Biochemist: The target is a DUF4488 domain-containing protein from Dyadobacter: MKAVILLTICCLMLACTHEEPRSEWKTFDFDIFTLQAPSKWKEFSAQGYDSVVGGVTDGKDTLYYDYGMYSYRFTSETSQTHIITETNRDGYPTKMVKPKKPGQGVIGIYYNLGNSLRLTLYGRSRDENIFVQMIESIKIK

The starting nanobody, numbered sequentially rather than by an antibody scheme, is: QVQLQESGGGLVQAGGSLRLSCAASERITGLNTDGWYRQAPGKEREFVATIDDDGRTDYADSVKGRFTISRDNAKNTVYLQMNSLKPEDTAVYYCAALIDYGDEVLLYWGQGTQVTVSS

Structural biologist: All structures and binding outcomes here are computer predictions, not measurements.

Biochemist: What happens with D58Y and G102Y together?

Structural biologist: The binder's D58, in CDR2, forms a salt bridge with target R124, while the backbone of G102, in CDR3, hydrogen-bonds to target K42. This design ranks far worse than the start and has no reliable pose. Lost charge pairing or crowding by either ring could be responsible. The start remains the current lead.

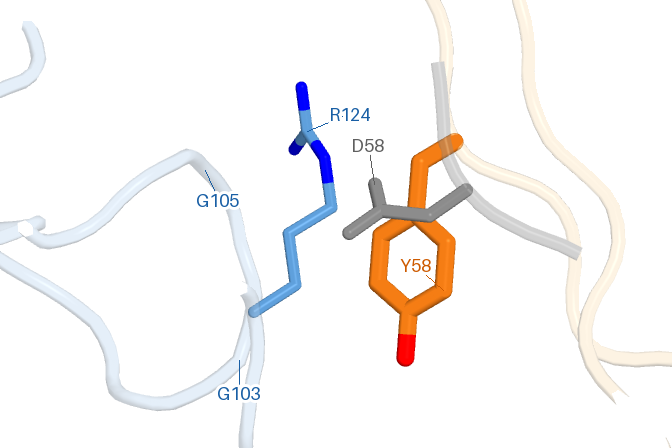
D58Y near target G103, G105 and R124, with the old side chain gray, the new one orange and target residues blue. These views use one predicted model apiece and draw its polar contacts as dashes; a bond that most other predictions lack is treated as absent in the text.

Biochemist: What about V105N?

Structural biologist: V105, in CDR3, rests against target K42, F44 and T57. Predicted affinity is essentially unchanged, and the edit is not kept. The nanobody docks differently, with the N105 backbone hydrogen-bonding to the backbones of target Y70 and Y72, so the tie does not show that asparagine suits the valine's site.

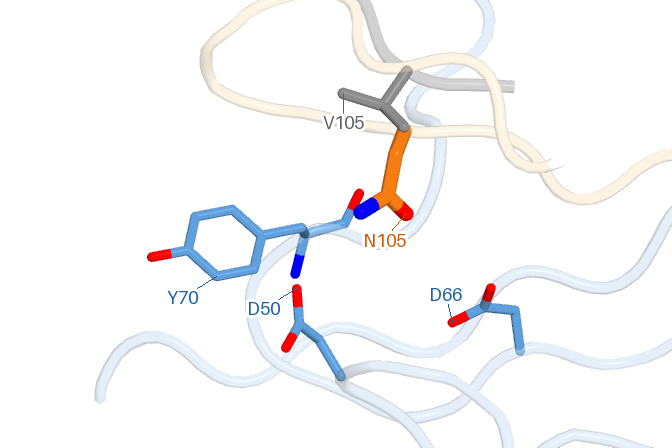
V105N with target D50, D66 and Y70, the old binder overlaid on the new pose.

Biochemist: And reversing a charge with R56E?

Structural biologist: R56, in CDR2, lies against target R126, positive beside positive. The design ranks about level with the current lead, so arginine stays. E56 makes no lasting target contact. Any relief from repulsion may be offset by the lost packing.

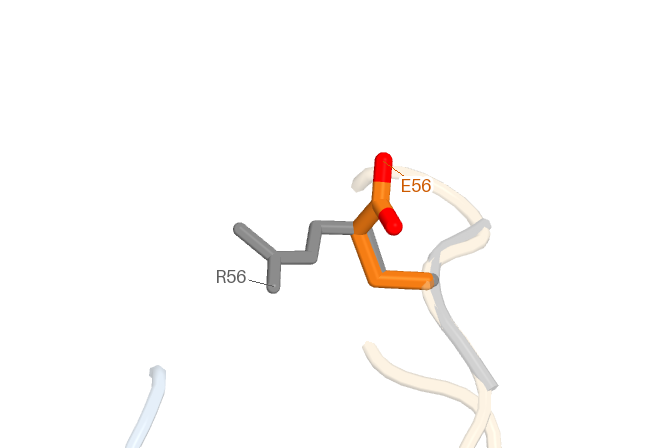
R56E, with the old binder overlaid on the new pose and no target residue near enough to draw.

Biochemist: How does T33E fare?

Structural biologist: T33, in CDR1, has no consistent contact with the target. With glutamate the design ranks better and becomes the current lead. E33 hydrogen-bonds to target Y64, probably because its longer side chain brings an acceptor within reach of the tyrosine hydroxyl.

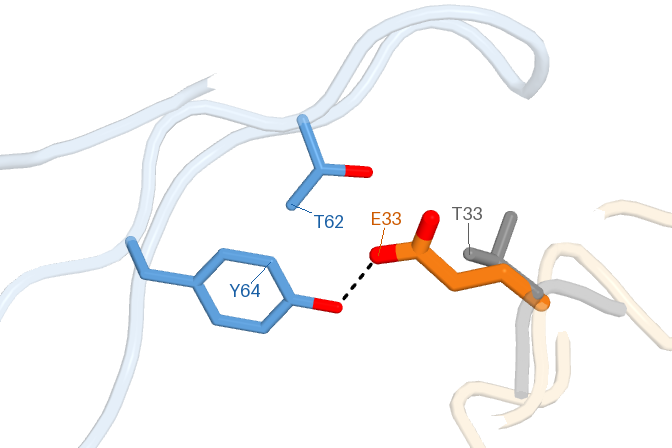
T33E beside target T62 and Y64.

Biochemist: What do G102Q and L107D do on that background?

Structural biologist: Both sit in CDR3. G102 makes its backbone bond to target K42, and L107 covers target F44, A46 and V53. Predicted affinity is much lower, and no dependable pose emerges. Aspartate would be costly to bury on that nonpolar patch, and replacing glycine may strain the loop, but the effects cannot be separated.

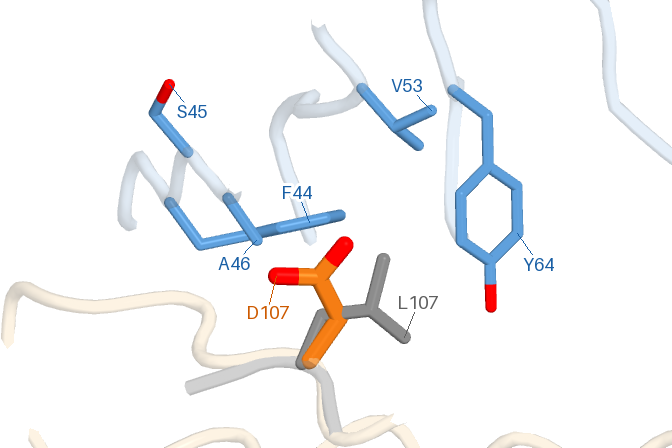
L107D with target F44, S45, A46, V53 and Y64, the variant overlaid on the earlier pose.

Biochemist: And L98T alone?

Structural biologist: L98, in CDR3, nestles against target F44 and T57. The design ranks far worse than the current lead, and its placement is uncertain. Threonine is shorter and more polar, so it probably cannot reproduce leucine's hydrophobic fit against these target strands.

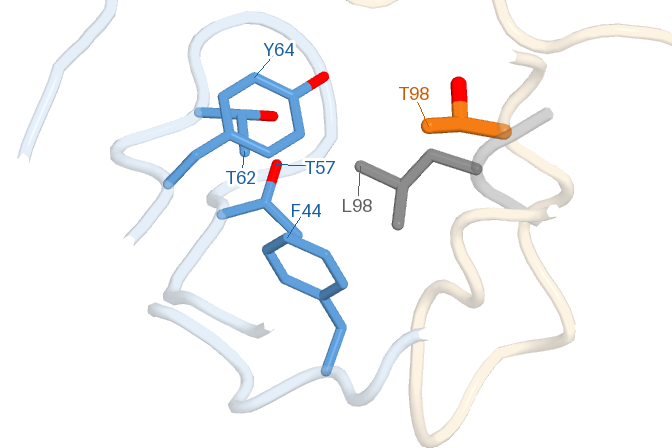
L98T among target F44, T57, T62 and Y64.

Biochemist: What does R56D give?

Structural biologist: In the current lead, binder R56 only grazes target R126. Predicted affinity is lower with aspartate. D56 finds no stable partner, binder D53 loses its salt bridge to target K60, and binder D100 loses its packing against target K42. The cost may be indirect, perhaps from another acid disturbing a loop that already carries D53 and D54.

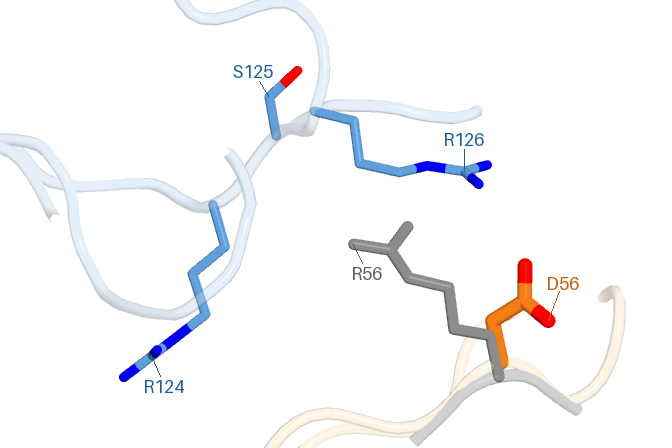
R56D near target R124, S125 and R126.

Biochemist: How about L98I with D100S?

Structural biologist: Binder L98 contacts target F44 and T57, and D100, also in CDR3, lies against target K42 in a salt bridge. The pair ranks far worse, with no trustworthy pose. Isoleucine branches closer to the backbone and may fit poorly, while serine gives up the charge. Either could account for the drop.

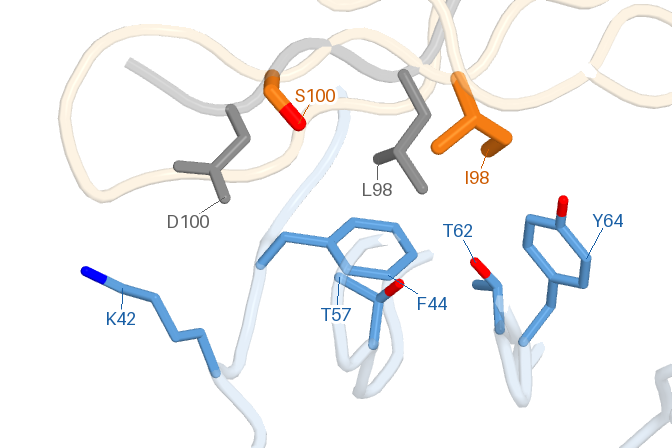
L98I and D100S with target K42, F44, T57, T62 and Y64.

Biochemist: What is the effect of D58R?

Structural biologist: Binder D58 still pairs with target R124. The reversal ranks worse and is dropped. R58 lies against that arginine, but the salt bridge is gone. Elsewhere, binder R56 gains a hydrogen bond to the backbone of target K60, and binder D100 loses its packing with target K42. Putting like charges together is the likely penalty.

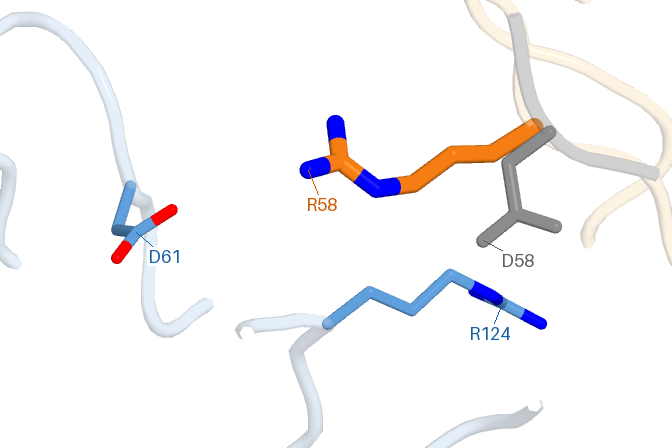
D58R beside target D61 and R124.

Biochemist: And D58S together with L106K?

Structural biologist: Binder D58 has that same bridge to target R124, while L106, in CDR3, has no persistent target contact. Predicted affinity is higher, and both edits join T33E in the current lead. S58 hydrogen-bonds to target R124, and K106 just brushes target F44 and S45. The salt bridge is therefore dispensable in this combination. A small polar residue may suffice at 58, and lysine may suit a largely exposed position, but neither edit can take the credit alone.

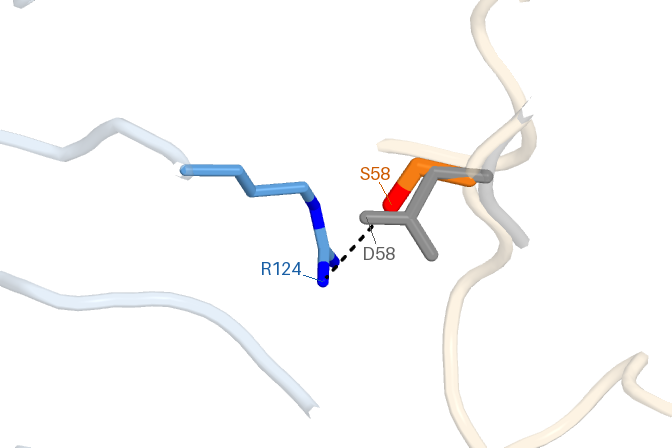
D58S beside target R124.

Biochemist: What comes of S58V and D100N?

Structural biologist: Binder S58 has its hydrogen bond to target R124, and binder D100 its salt bridge to target K42. The design ranks far worse than the current lead and cannot be placed with confidence. Valine lacks the hydroxyl and asparagine lacks the charge, so either loss, or both, may matter.

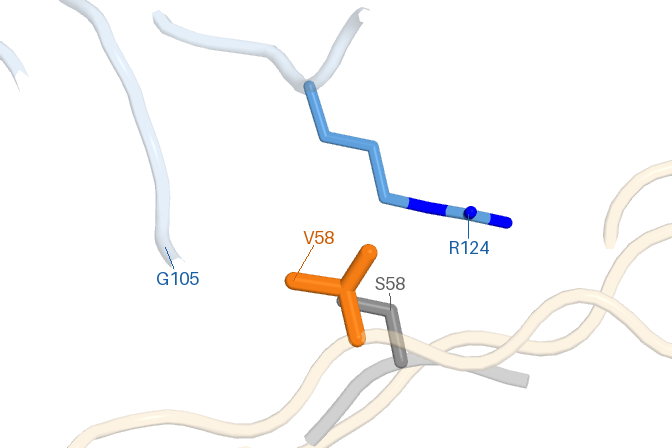
S58V near target G105 and R124.

Biochemist: How do E33W and S58R compare?

Structural biologist: The binder's E33 and S58 hydrogen-bond to target Y64 and R124, respectively. Predicted affinity is far lower, and there is no reliable structure to read. Arginine at 58 already ranks worse than aspartate, plausibly through repulsion, and tryptophan may be too bulky at 33. Their shares of the loss are unknown.

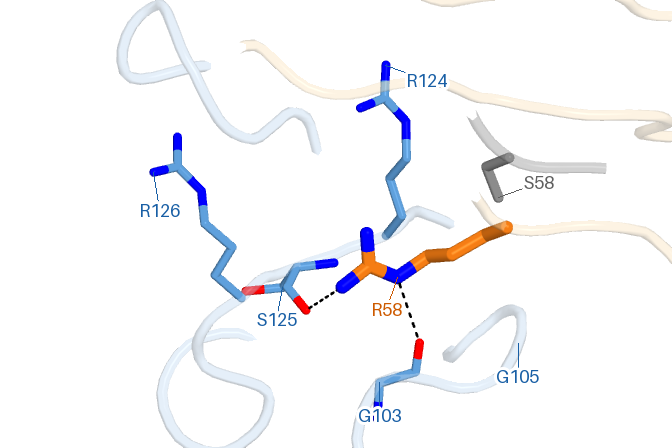
S58R with target G103, G105, R124, S125 and R126.

Biochemist: What about E33Y by itself?

Structural biologist: It replaces the binder glutamate that bonds to target Y64. This ranks far worse, without a convincing pose. Tyrosine can hydrogen-bond too, so the site seems to need something more specific, perhaps glutamate's charge or its slim, flexible shape.

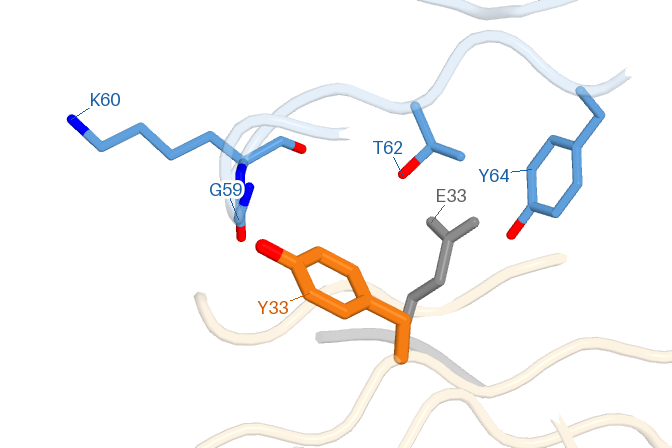
E33Y with target G59, K60, T62 and Y64, the variant overlaid on the earlier pose.

Biochemist: And L98F?

Structural biologist: In the current lead, binder L98 sits against target F44, T57 and T62. Phenylalanine gives much lower predicted affinity and no well-defined pose. Since both this larger ring and the smaller threonine rank far worse, shape probably matters here as well as hydrophobicity.

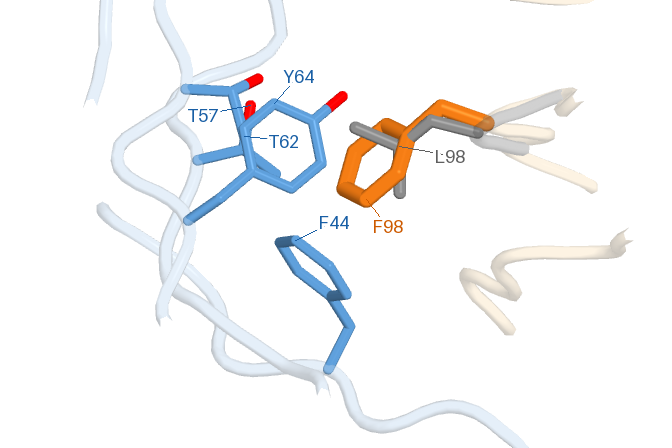
L98F with target F44, T57, T62 and Y64, the variant overlaid on the earlier pose.

Biochemist: What happens when N32Y accompanies E33F?

Structural biologist: In CDR1, N32 touches target G59, and E33 bonds to target Y64. The design ranks far worse. Y32 now contacts target T57 and G59, while F33 leans on Y64 without the hydrogen bond. In the binder's framework, Y37 gains a hydrogen bond to target Y64 but leaves target Y122, E44 loses its packing with target R73, and R45 loses a salt bridge to target D66. The rings may make local contacts at the cost of shifting the wider interface.

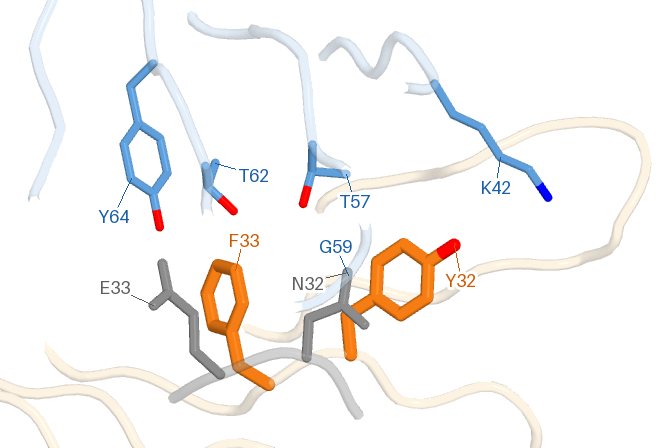
N32Y and E33F with target K42, T57, G59, T62 and Y64.

Biochemist: How does N32I do?

Structural biologist: Binder N32 rests on target G59. With isoleucine the design ranks better and becomes the current lead. I32 touches the same glycine, and binder L98 loses contact with target T57, so the contacts do not explain the gain. A nonpolar side chain may simply be easier to bury there.

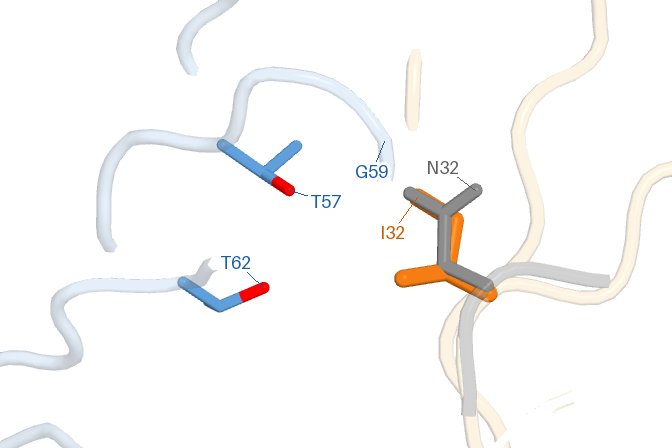
N32I near target T57, G59 and T62.

Biochemist: Which design ranks best overall?

Structural biologist: The one carrying N32I, T33E, D58S and L106K. It ranks far better than the start, and its interface is predicted with confidence: QVQLQESGGGLVQAGGSLRLSCAASERITGLIEDGWYRQAPGKEREFVATIDDDGRTSYADSVKGRFTISRDNAKNTVYLQMNSLKPEDTAVYYCAALIDYGDEVKLYWGQGTQVTVSS

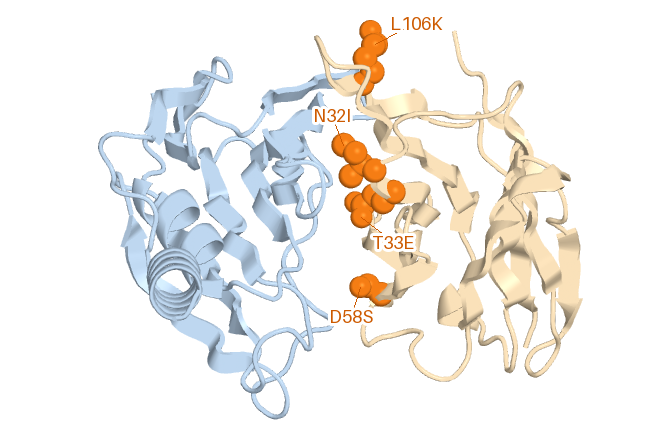
The whole final complex, with the target pale blue, the binder pale orange and side chains that differ from the start as orange spheres.

Biochemist: So what does this target want from a binder?

Structural biologist: The predictions favor aliphatic CDR3 side chains around target F44, supplied by L98, V105 and L107. The evidence is strongest for leucine at 98. Beside them, binder D100 and the G102 backbone hold target K42. An acid and a glycine look worth keeping there, though both, like L107, change only in paired edits.

In CDR1, they favor isoleucine at 32 against target G59 and glutamate at 33 to reach target Y64. In CDR2, serine or aspartate suits position 58 near target R124, with serine ranking better when accompanied by K106.

The framework also carries the modelled interface, although no edit tests it. Binder E44 forms salt bridges with target R73 and R118, while binder Y37, E46, F47 and Y94 lie against target Y122, Y72, R124 and Y49, respectively.

The predictions disfavor aromatic rings at binder position 33, threonine or phenylalanine at 98, arginine at 58 and aspartate at 56. Less certainly, they argue against a charge at 107 and against removing the one at 100.